The surface of galectin covered by this minibinder is mostly loop. It offers a run of exposed hydrophobic side chains, backbone groups available for hydrogen bonding, and nearby glutamates, with a histidine and an arginine on neighbouring strands.

The target sequence: LSFLLSNPDLPFKIVPYKLPVSLSVGSCVIIKGTPIDSSINEPQLQVDFYTEMNEDSEIAFHLRVHLGRRVVMNSREFGIWMLEENLHYVPFEDGKPFDLRIYVCHNEYEVKVNGEYIYAFVHRIPPSYVKMIQVWRDVSLDSVLVNNGRR

The starting binder, 93 residues long: DDDDDDDDDEYRERLRRVLETVVEQYSEFLDRFARRNPEHREKARRFRRLLKRLFRDGDFPRLRELLKEFGEYPDDDNPPALEEFMDRAIEED

Co-folded model of the target and the binder:
Amino acid sequence: LSFLLSNPDLPFKIVPYKLPVSLSVGSCVIIKGTPIDSSINEPQLQVDFYTEMNEDSEIAFHLRVHLGRRVVMNSREFGIWMLEENLHYVPFEDGKPFDLRIYVCHNEYEVKVNGEYIYAFVHRIPPSYVKMIQVWRDVSLDSVLVNNGRR
Amino acid sequence: DDDDDDDDDEYRERLRRVLETVVEQYSEFLDRFARRNPEHREKARRFRRLLKRLFRDGDFPRLRELLKEFGEYPDDDNPPALEEFMDRAIEED
């Protein structure tokens, strides 16, 4: 108990983690963490870009990692999951830190993991409508940052 | 019935475009599902026809509910469960 009370610097974020954001072309979302095996089933990691500050709002960009199986990307519009885009290359490993970067480009989100480009997801909802990012599921989350250093 | 008539029209038109897009996308999925699961081929074709008819008839509330539920099935990892859902949807029509 004393350790918890005397440790003012926790090196991680509590999941589910919600971050208000403003995105434009040139923005980069940087997510650093480590997948953890905390479920009876396949461990998962999920990143959602919401259009409002509530979880019932539309999802402009959904990225869900099924460790060892696939990466699923999608949007949710009018409560309807649109058709999934699947990547069967999974550059996330249980227990290994990752650096996930999502670049907001003119026509798409470019996704890089550990410096490797893995996918481009064509915009379905303008990125300027995104107001919140949520990171959750089986992850030990170090940081979520948005770099809007582009002019 | 108030000063929101233009917003309602825009909402309905956006909903129509989303539904049209999703029906097209799921029609292609259902074609692939039918090829990979010949024992479910006729049901998949009937369900596709149901989705297209609901869109054509403008029964957007029913279509939206079916598409919301359909989207909860993962990428055909459980063909019998998806077939059972399609069967229920067809029979309820």

Every structure here was computed, as was every verdict on whether a mutation strengthened, weakened or preserved binding; nothing was measured.

The starting binder met the target with two helices. Helix 1 lay along the target's Phe78, Ile80, Met82 and Leu83 and reached Glu58 and Glu77, while helix 3 covered the stretch from Phe78 to Ile80. A script chose the mutations, always making them in the running best, the top-ranked binder up to that point.

The first mutant combined Arg14Ser and Lys68Asp. In helix 1, Arg14 had formed salt bridges with the target's Glu58 and Glu77 and rested against Phe78; in helix 3, Lys68 had touched the target's Gly79 and Ile80. The predicted consequence for complex formation was a loss. Ser14 kept the Phe78 contact without the salt bridges, Asp68 only grazed Gly79, and the binder's Arg64 and Leu67 lost packing, although its Leu19 and Pro74 gained some. Removing positive charge near an acidic patch probably hurt, but either mutation could have been responsible.

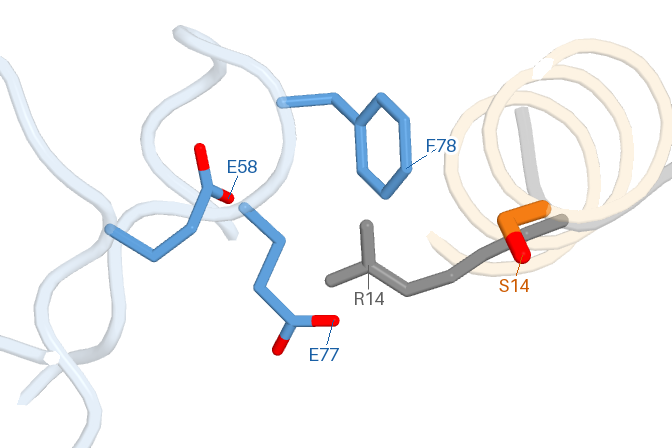
Arg14Ser beside the target's Glu58, Glu77 and Phe78, with the old side chain in gray, the new one in orange and target residues in blue. These views use one predicted model apiece and draw its polar contacts as dashes; only those that persist from model to model count as bonds in the text.

Gly71Leu changed a helix 3 position that had no steady contact with the target. Predicted affinity decreased relative to the running best. The mutant could not be placed on the target with confidence, so it is only a guess that leucine was too bulky for the space beside the target's Ile80 and Trp81.

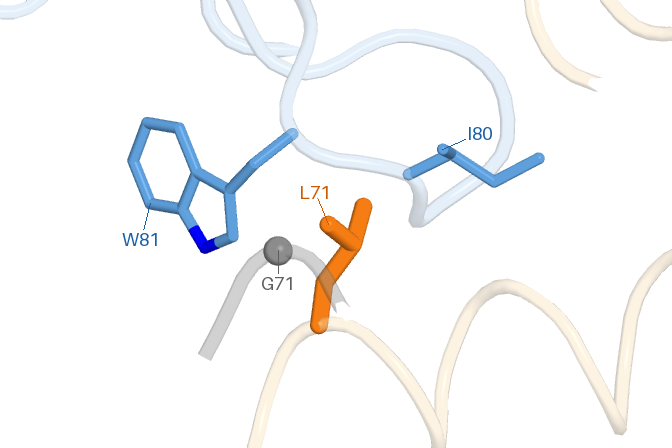
Gly71Leu with the target's Ile80 and Trp81.

Arg14Tyr put an aromatic ring in place of the arginine that bridged the target's Glu58 and Glu77. The complex was predicted to form far less readily, and no reliable bound structure emerged. Tyrosine could in principle lie against the target's Phe78, but it has no positive charge to offer the glutamates, which is a likely source of the loss.

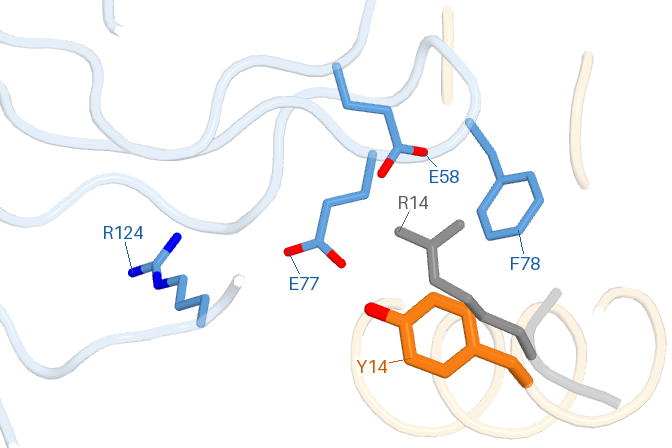
Arg14Tyr laid onto the earlier design's pose, with the target's Glu58, Glu77, Phe78 and Arg124.

The next mutant carried Gln25Val, Phe29Tyr and Leu67Glu. In helix 1, Gln25 had touched the target's Leu83 and Phe29 had no lasting contact; in helix 3, Leu67 had sat against the target's Ile80. Computed affinity showed a steep decline from the running best, and the binding geometry was uncertain. A carboxylate facing hydrophobic Ile80 is a plausible culprit, though it was not tested separately.

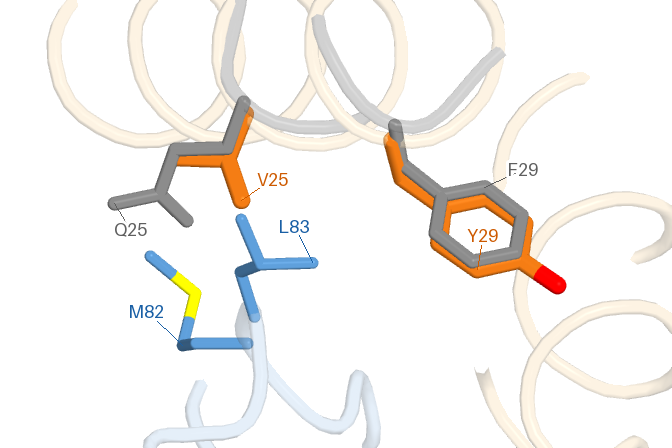
Gln25Val and Phe29Tyr laid onto the earlier design's pose, with the target's Met82 and Leu83.

Gly71Ser gave a small polar side chain to the helix 3 glycine, which still had no regular partner on the target. This mutant was predicted to outperform the running best by a wide margin, and it took over that role. Ser71 hydrogen-bonded to the backbone of the target's Trp81 and packed against that residue. Serine seems to suit a gap that glycine left empty and leucine may have overfilled, bringing a hydroxyl within reach of the loop's backbone.

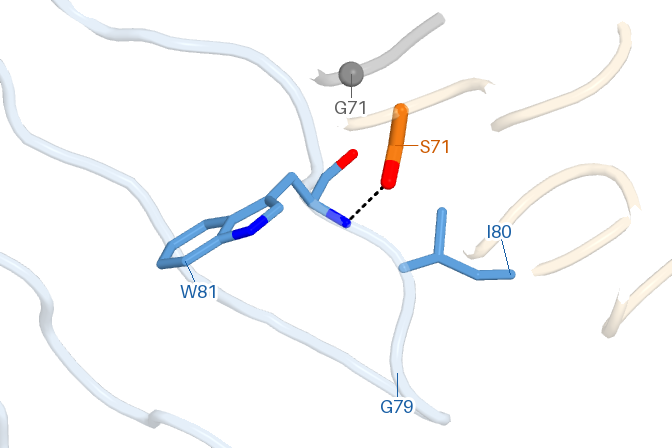
Gly71Ser with the target's Gly79, Ile80 and Trp81.

With Ser71 carried forward, Arg14Ile replaced the arginine that contacted the target's Glu58, Glu77 and Phe78. The modelled effect on complex formation was a large loss. Ile14 still touched Phe78, and the binder's Gln25 gained a hydrogen bond to the backbone of the target's Leu83, but the salt bridges were gone. This single mutation suggests that hydrophobic contact at position 14 cannot substitute for charge pairing.

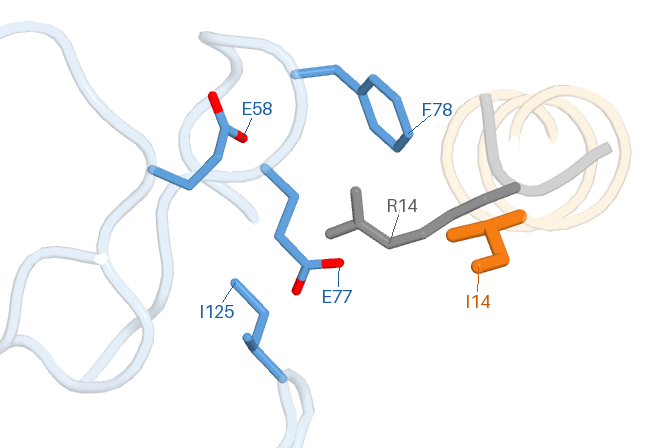
Arg14Ile with the target's Glu58, Glu77, Phe78 and Ile125.

Arg64Pro and Glu72Pro came together in helix 3. The binder's Arg64 had lain against the target's Phe78 and hydrogen-bonded to its backbone, and in the running best Glu72 had a hydrogen bond to the target's Trp81. Predicted affinity fell sharply, with no trustworthy model of the complex. Proline lacks the backbone NH that a helix relies on, so the pair may have distorted helix 3 as well as removing those bonds.

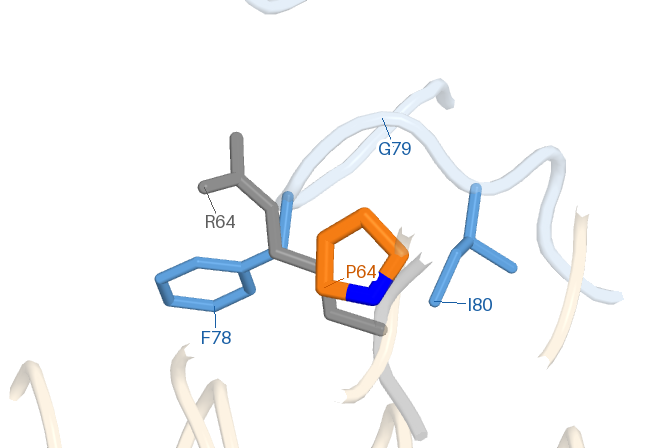
Arg64Pro with the target's Phe78, Gly79 and Ile80.

Leu19Ile altered a helix 1 residue that only brushed the target's Ile80. The complex was expected to form less readily. Ile19 had no steady contact with the target, but losing so faint a touch hardly explains the result. The β-branched side chain may have fitted less well within the binder itself.

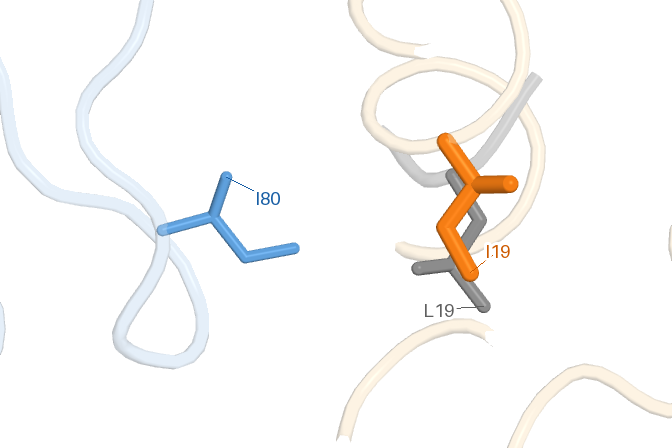
Leu19Ile with the target's Ile80.

Leu15Ile, Leu67Lys and Glu72Lys followed as a set. Leu15 in helix 1 had pressed against the target's Phe78, Leu67 against its Ile80, and Glu72 had bonded to its Trp81. The prediction was a large decline in affinity, and the binder found no convincing placement. Once again a charge had replaced the leucine facing Ile80, although the other two mutations could also have contributed.

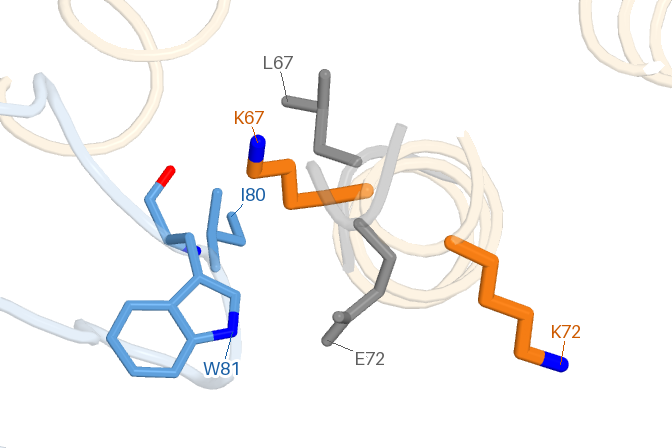
Leu67Lys and Glu72Lys laid onto the earlier design's pose, with the target's Ile80 and Trp81.

Arg14Gln and Ser71Thr changed both the arginine paired with the target's glutamates and the serine bonded to its Trp81. In predicted binding, this mutant underperformed the running best. Thr71 preserved the serine's contacts, whereas Gln14 kept only the target's Phe78. Elsewhere on the binder, Tyr26 lost its hydrogen bond to the Trp81 backbone, while Thr21 reached the target's Met82 and Asp75 paired with its Arg70. The missing charge at position 14 is the likeliest cause, though threonine may have had a cost too.

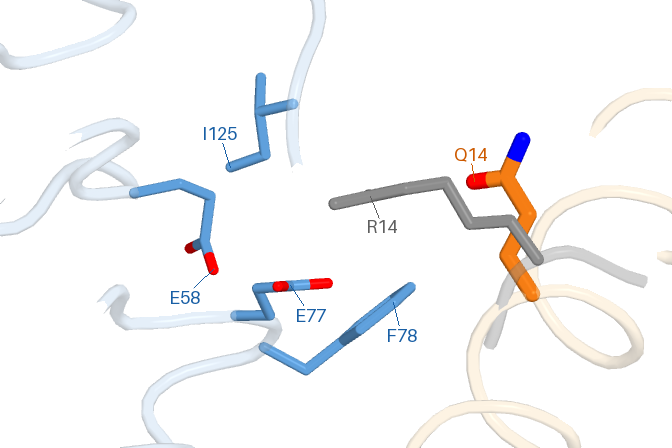
Arg14Gln with the target's Glu58, Glu77, Phe78 and Ile125.

Lys68Gln and Glu72Lys sat a turn apart on helix 3, where Lys68 had touched the target's Gly79 and Glu72 had bonded to its Trp81. The computed result was a heavy loss in complex formation, with a pose too uncertain to read contacts from. Both mutants containing Glu72Lys had now fared badly, which casts suspicion on that charge reversal without isolating it.

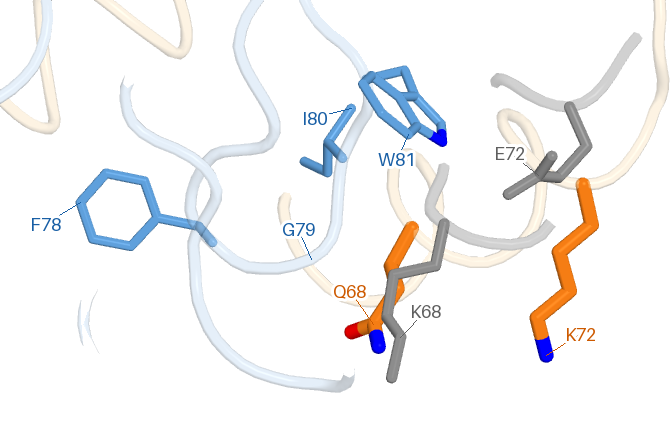
Lys68Gln and Glu72Lys with the target's Phe78, Gly79, Ile80 and Trp81.

Gln25Ile was then paired with Asp75His. In the running best, Gln25 only skimmed the target's Met82 and Leu83, and Asp75 in helix 3 had no steady contact, though in the starting design it had lain close to the target's Glu84. Predicted affinity increased, and this mutant became the running best. Ile25 packed against Leu83, His75 touched and hydrogen-bonded to Glu84, and the binder's Thr21 gained contact with Met82. A better hydrophobic match at position 25, the removal of an acid near Glu84, or both could account for the gain.

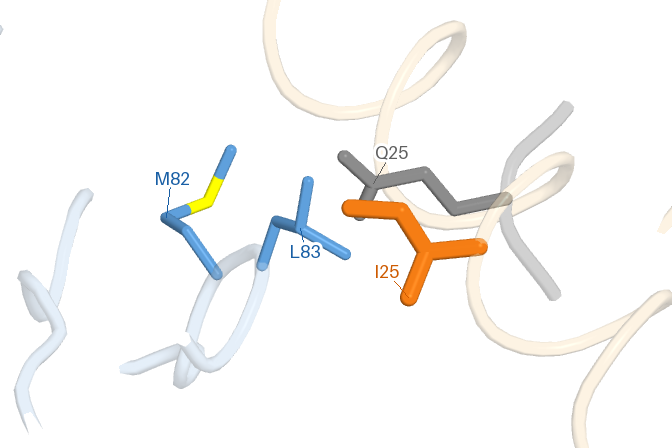
Gln25Ile with the target's Met82 and Leu83.

Leu15Phe and Ala81Gly changed a leucine that lay against the target's Phe78 and a helix 4 alanine with no steady target contact. The complex was predicted to form less readily. Phe15 still met Phe78 and Gly81 remained out of contact, while the binder's Thr21 lost its hold on the target's Met82. Glycine may have loosened helix 4, but the contacts do not settle the cause.

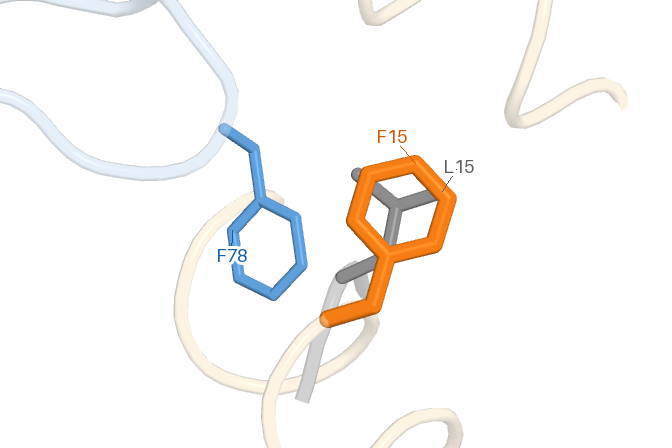
Leu15Phe with the target's Phe78.

Another mutant brought together Tyr11Arg, Phe29Tyr and Pro74Val. Tyr11 in helix 1 had leaned on the target's Phe78, while Phe29 and helix 3's Pro74 had no persistent contacts. Computed affinity improved over the running best, and all three mutations were carried forward. Arg11 retained Phe78, and neither Tyr29 nor Val74 engaged the target. The new contacts were elsewhere: the binder's His75 reached the target's His62, and its Asp76 formed a salt bridge with the target's Arg64. Replacing the proline may have let the end of helix 3 settle toward those strands, but no one mutation can be credited.

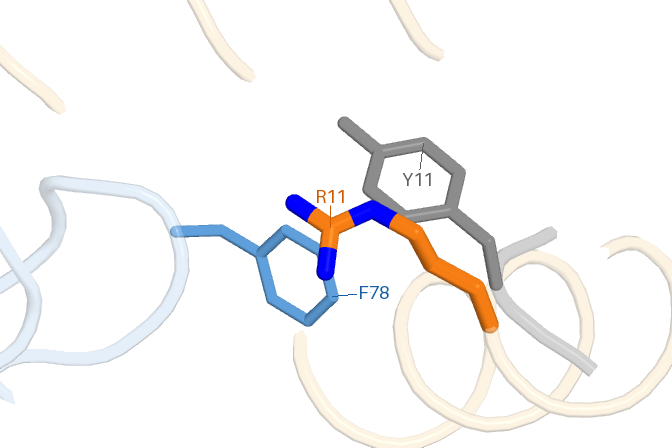
Tyr11Arg with the target's Phe78.

Arg64Leu changed the binder's own Arg64, which had contacted the target's Phe78 and bonded to its backbone. In predicted binding the mutant roughly matched the running best, and it was not kept. Leu64 gave up the hydrogen bond but lay against both Phe78 and Ile80, so added hydrophobic contact may have offset the loss.

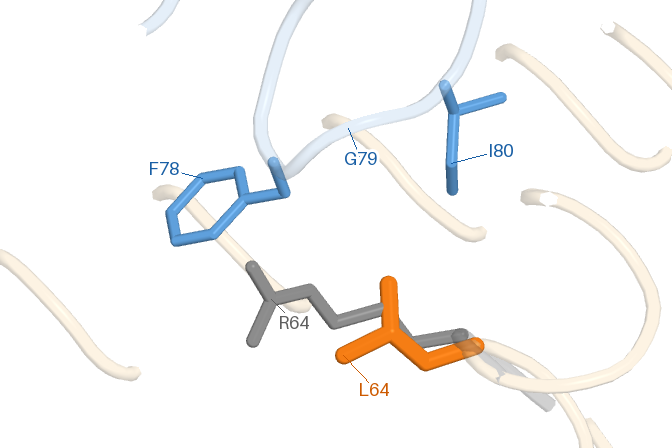
Arg64Leu with the target's Phe78, Gly79 and Ile80.

Leu15Phe returned alongside His40Ser and His75Asn. Leu15 had touched the target's Phe78, His40 sat in a binder loop with no steady target contact, and His75 now rested on the target's His62 and Trp81. The predicted consequence was a loss in complex formation. Phe15 kept Phe78, Ser40 made no lasting contact, and Asn75 held only Trp81. The binder's Glu72 lost its hydrogen bond and Asp76 its salt bridge, although Arg11 gained a bridge to the target's Glu58. The losses clustered around position 75, suggesting that asparagine supported this region less well than the histidine ring.

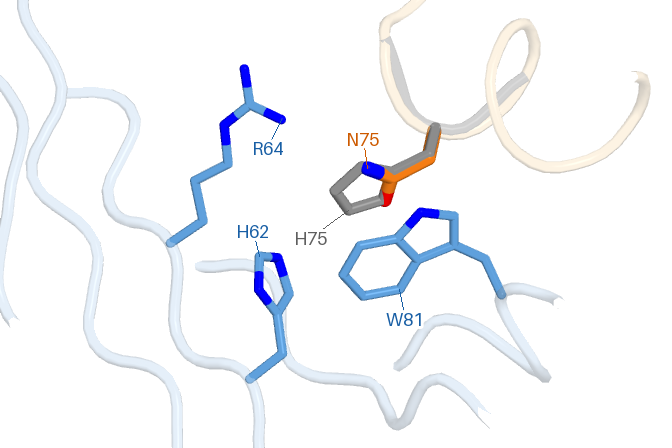
His75Asn with the target's His62, Arg64 and Trp81.

Leu15Phe and Arg64His changed two binder residues that both touched the target's Phe78. Modelled affinity was about level with the running best, which stayed in place. Phe15 maintained its contact, and His64 kept the hydrogen bond to the Phe78 backbone while packing against the target's Ile80 instead. Phenylalanine at position 15 thus appeared tolerable, at least in this company.

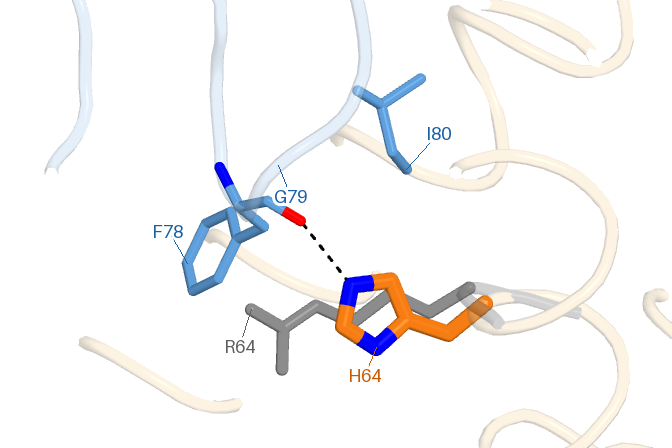
Arg64His with the target's Phe78, Gly79 and Ile80.

The best design overall carried Tyr11Arg, Gln25Ile, Phe29Tyr, Gly71Ser, Pro74Val and Asp75His. It was predicted to bind far better than the start, with a confidently modelled interface.

Its sequence: DDDDDDDDDERRERLRRVLETVVEIYSEYLDRFARRNPEHREKARRFRRLLKRLFRDGDFPRLRELLKEFSEYVHDDNPPALEEFMDRAIEED

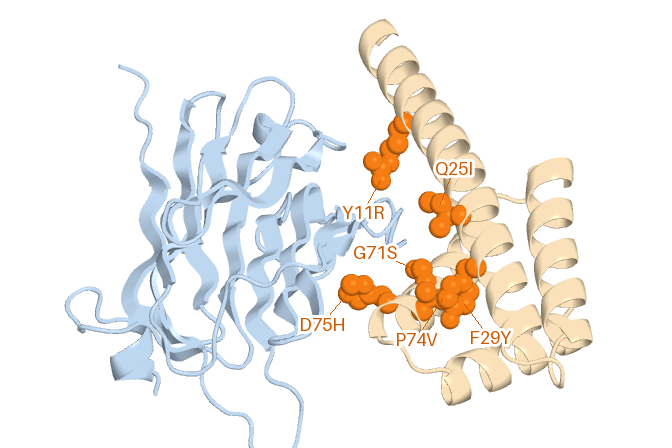
The whole final complex, with the target in pale blue, the binder in pale orange and the side chains that differ from the start as orange spheres.

Against this galectin surface, the predictions favor a binder that covers the hydrophobic loop while meeting its backbone and flanking charges. The clearest preferences are an arginine at binder position 14, to pair with the target's Glu58 and Glu77, and a small hydroxyl side chain at 71, to bond to the backbone of the target's Trp81. Around them, the binder's Leu15, Val18, Val22, Ile25 and Leu67 supply nonpolar cover for the target's Phe78, Ile80, Met82 and Leu83, while its Tyr26 and Glu72 hydrogen-bond to Trp81. The binder's His75 and Asp76 extend the interface to the target's His62 and Arg64, though that evidence comes from combined mutations. Binder position 64 is more forgiving, accepting leucine and, in one pairing, histidine.

The predictions argue against a neutral residue at 14, a bulky leucine at 71 and isoleucine at 19. With less certainty, because these were only tried in combination, they also disfavor a charge at 67, lysine at 72 and prolines within helix 3.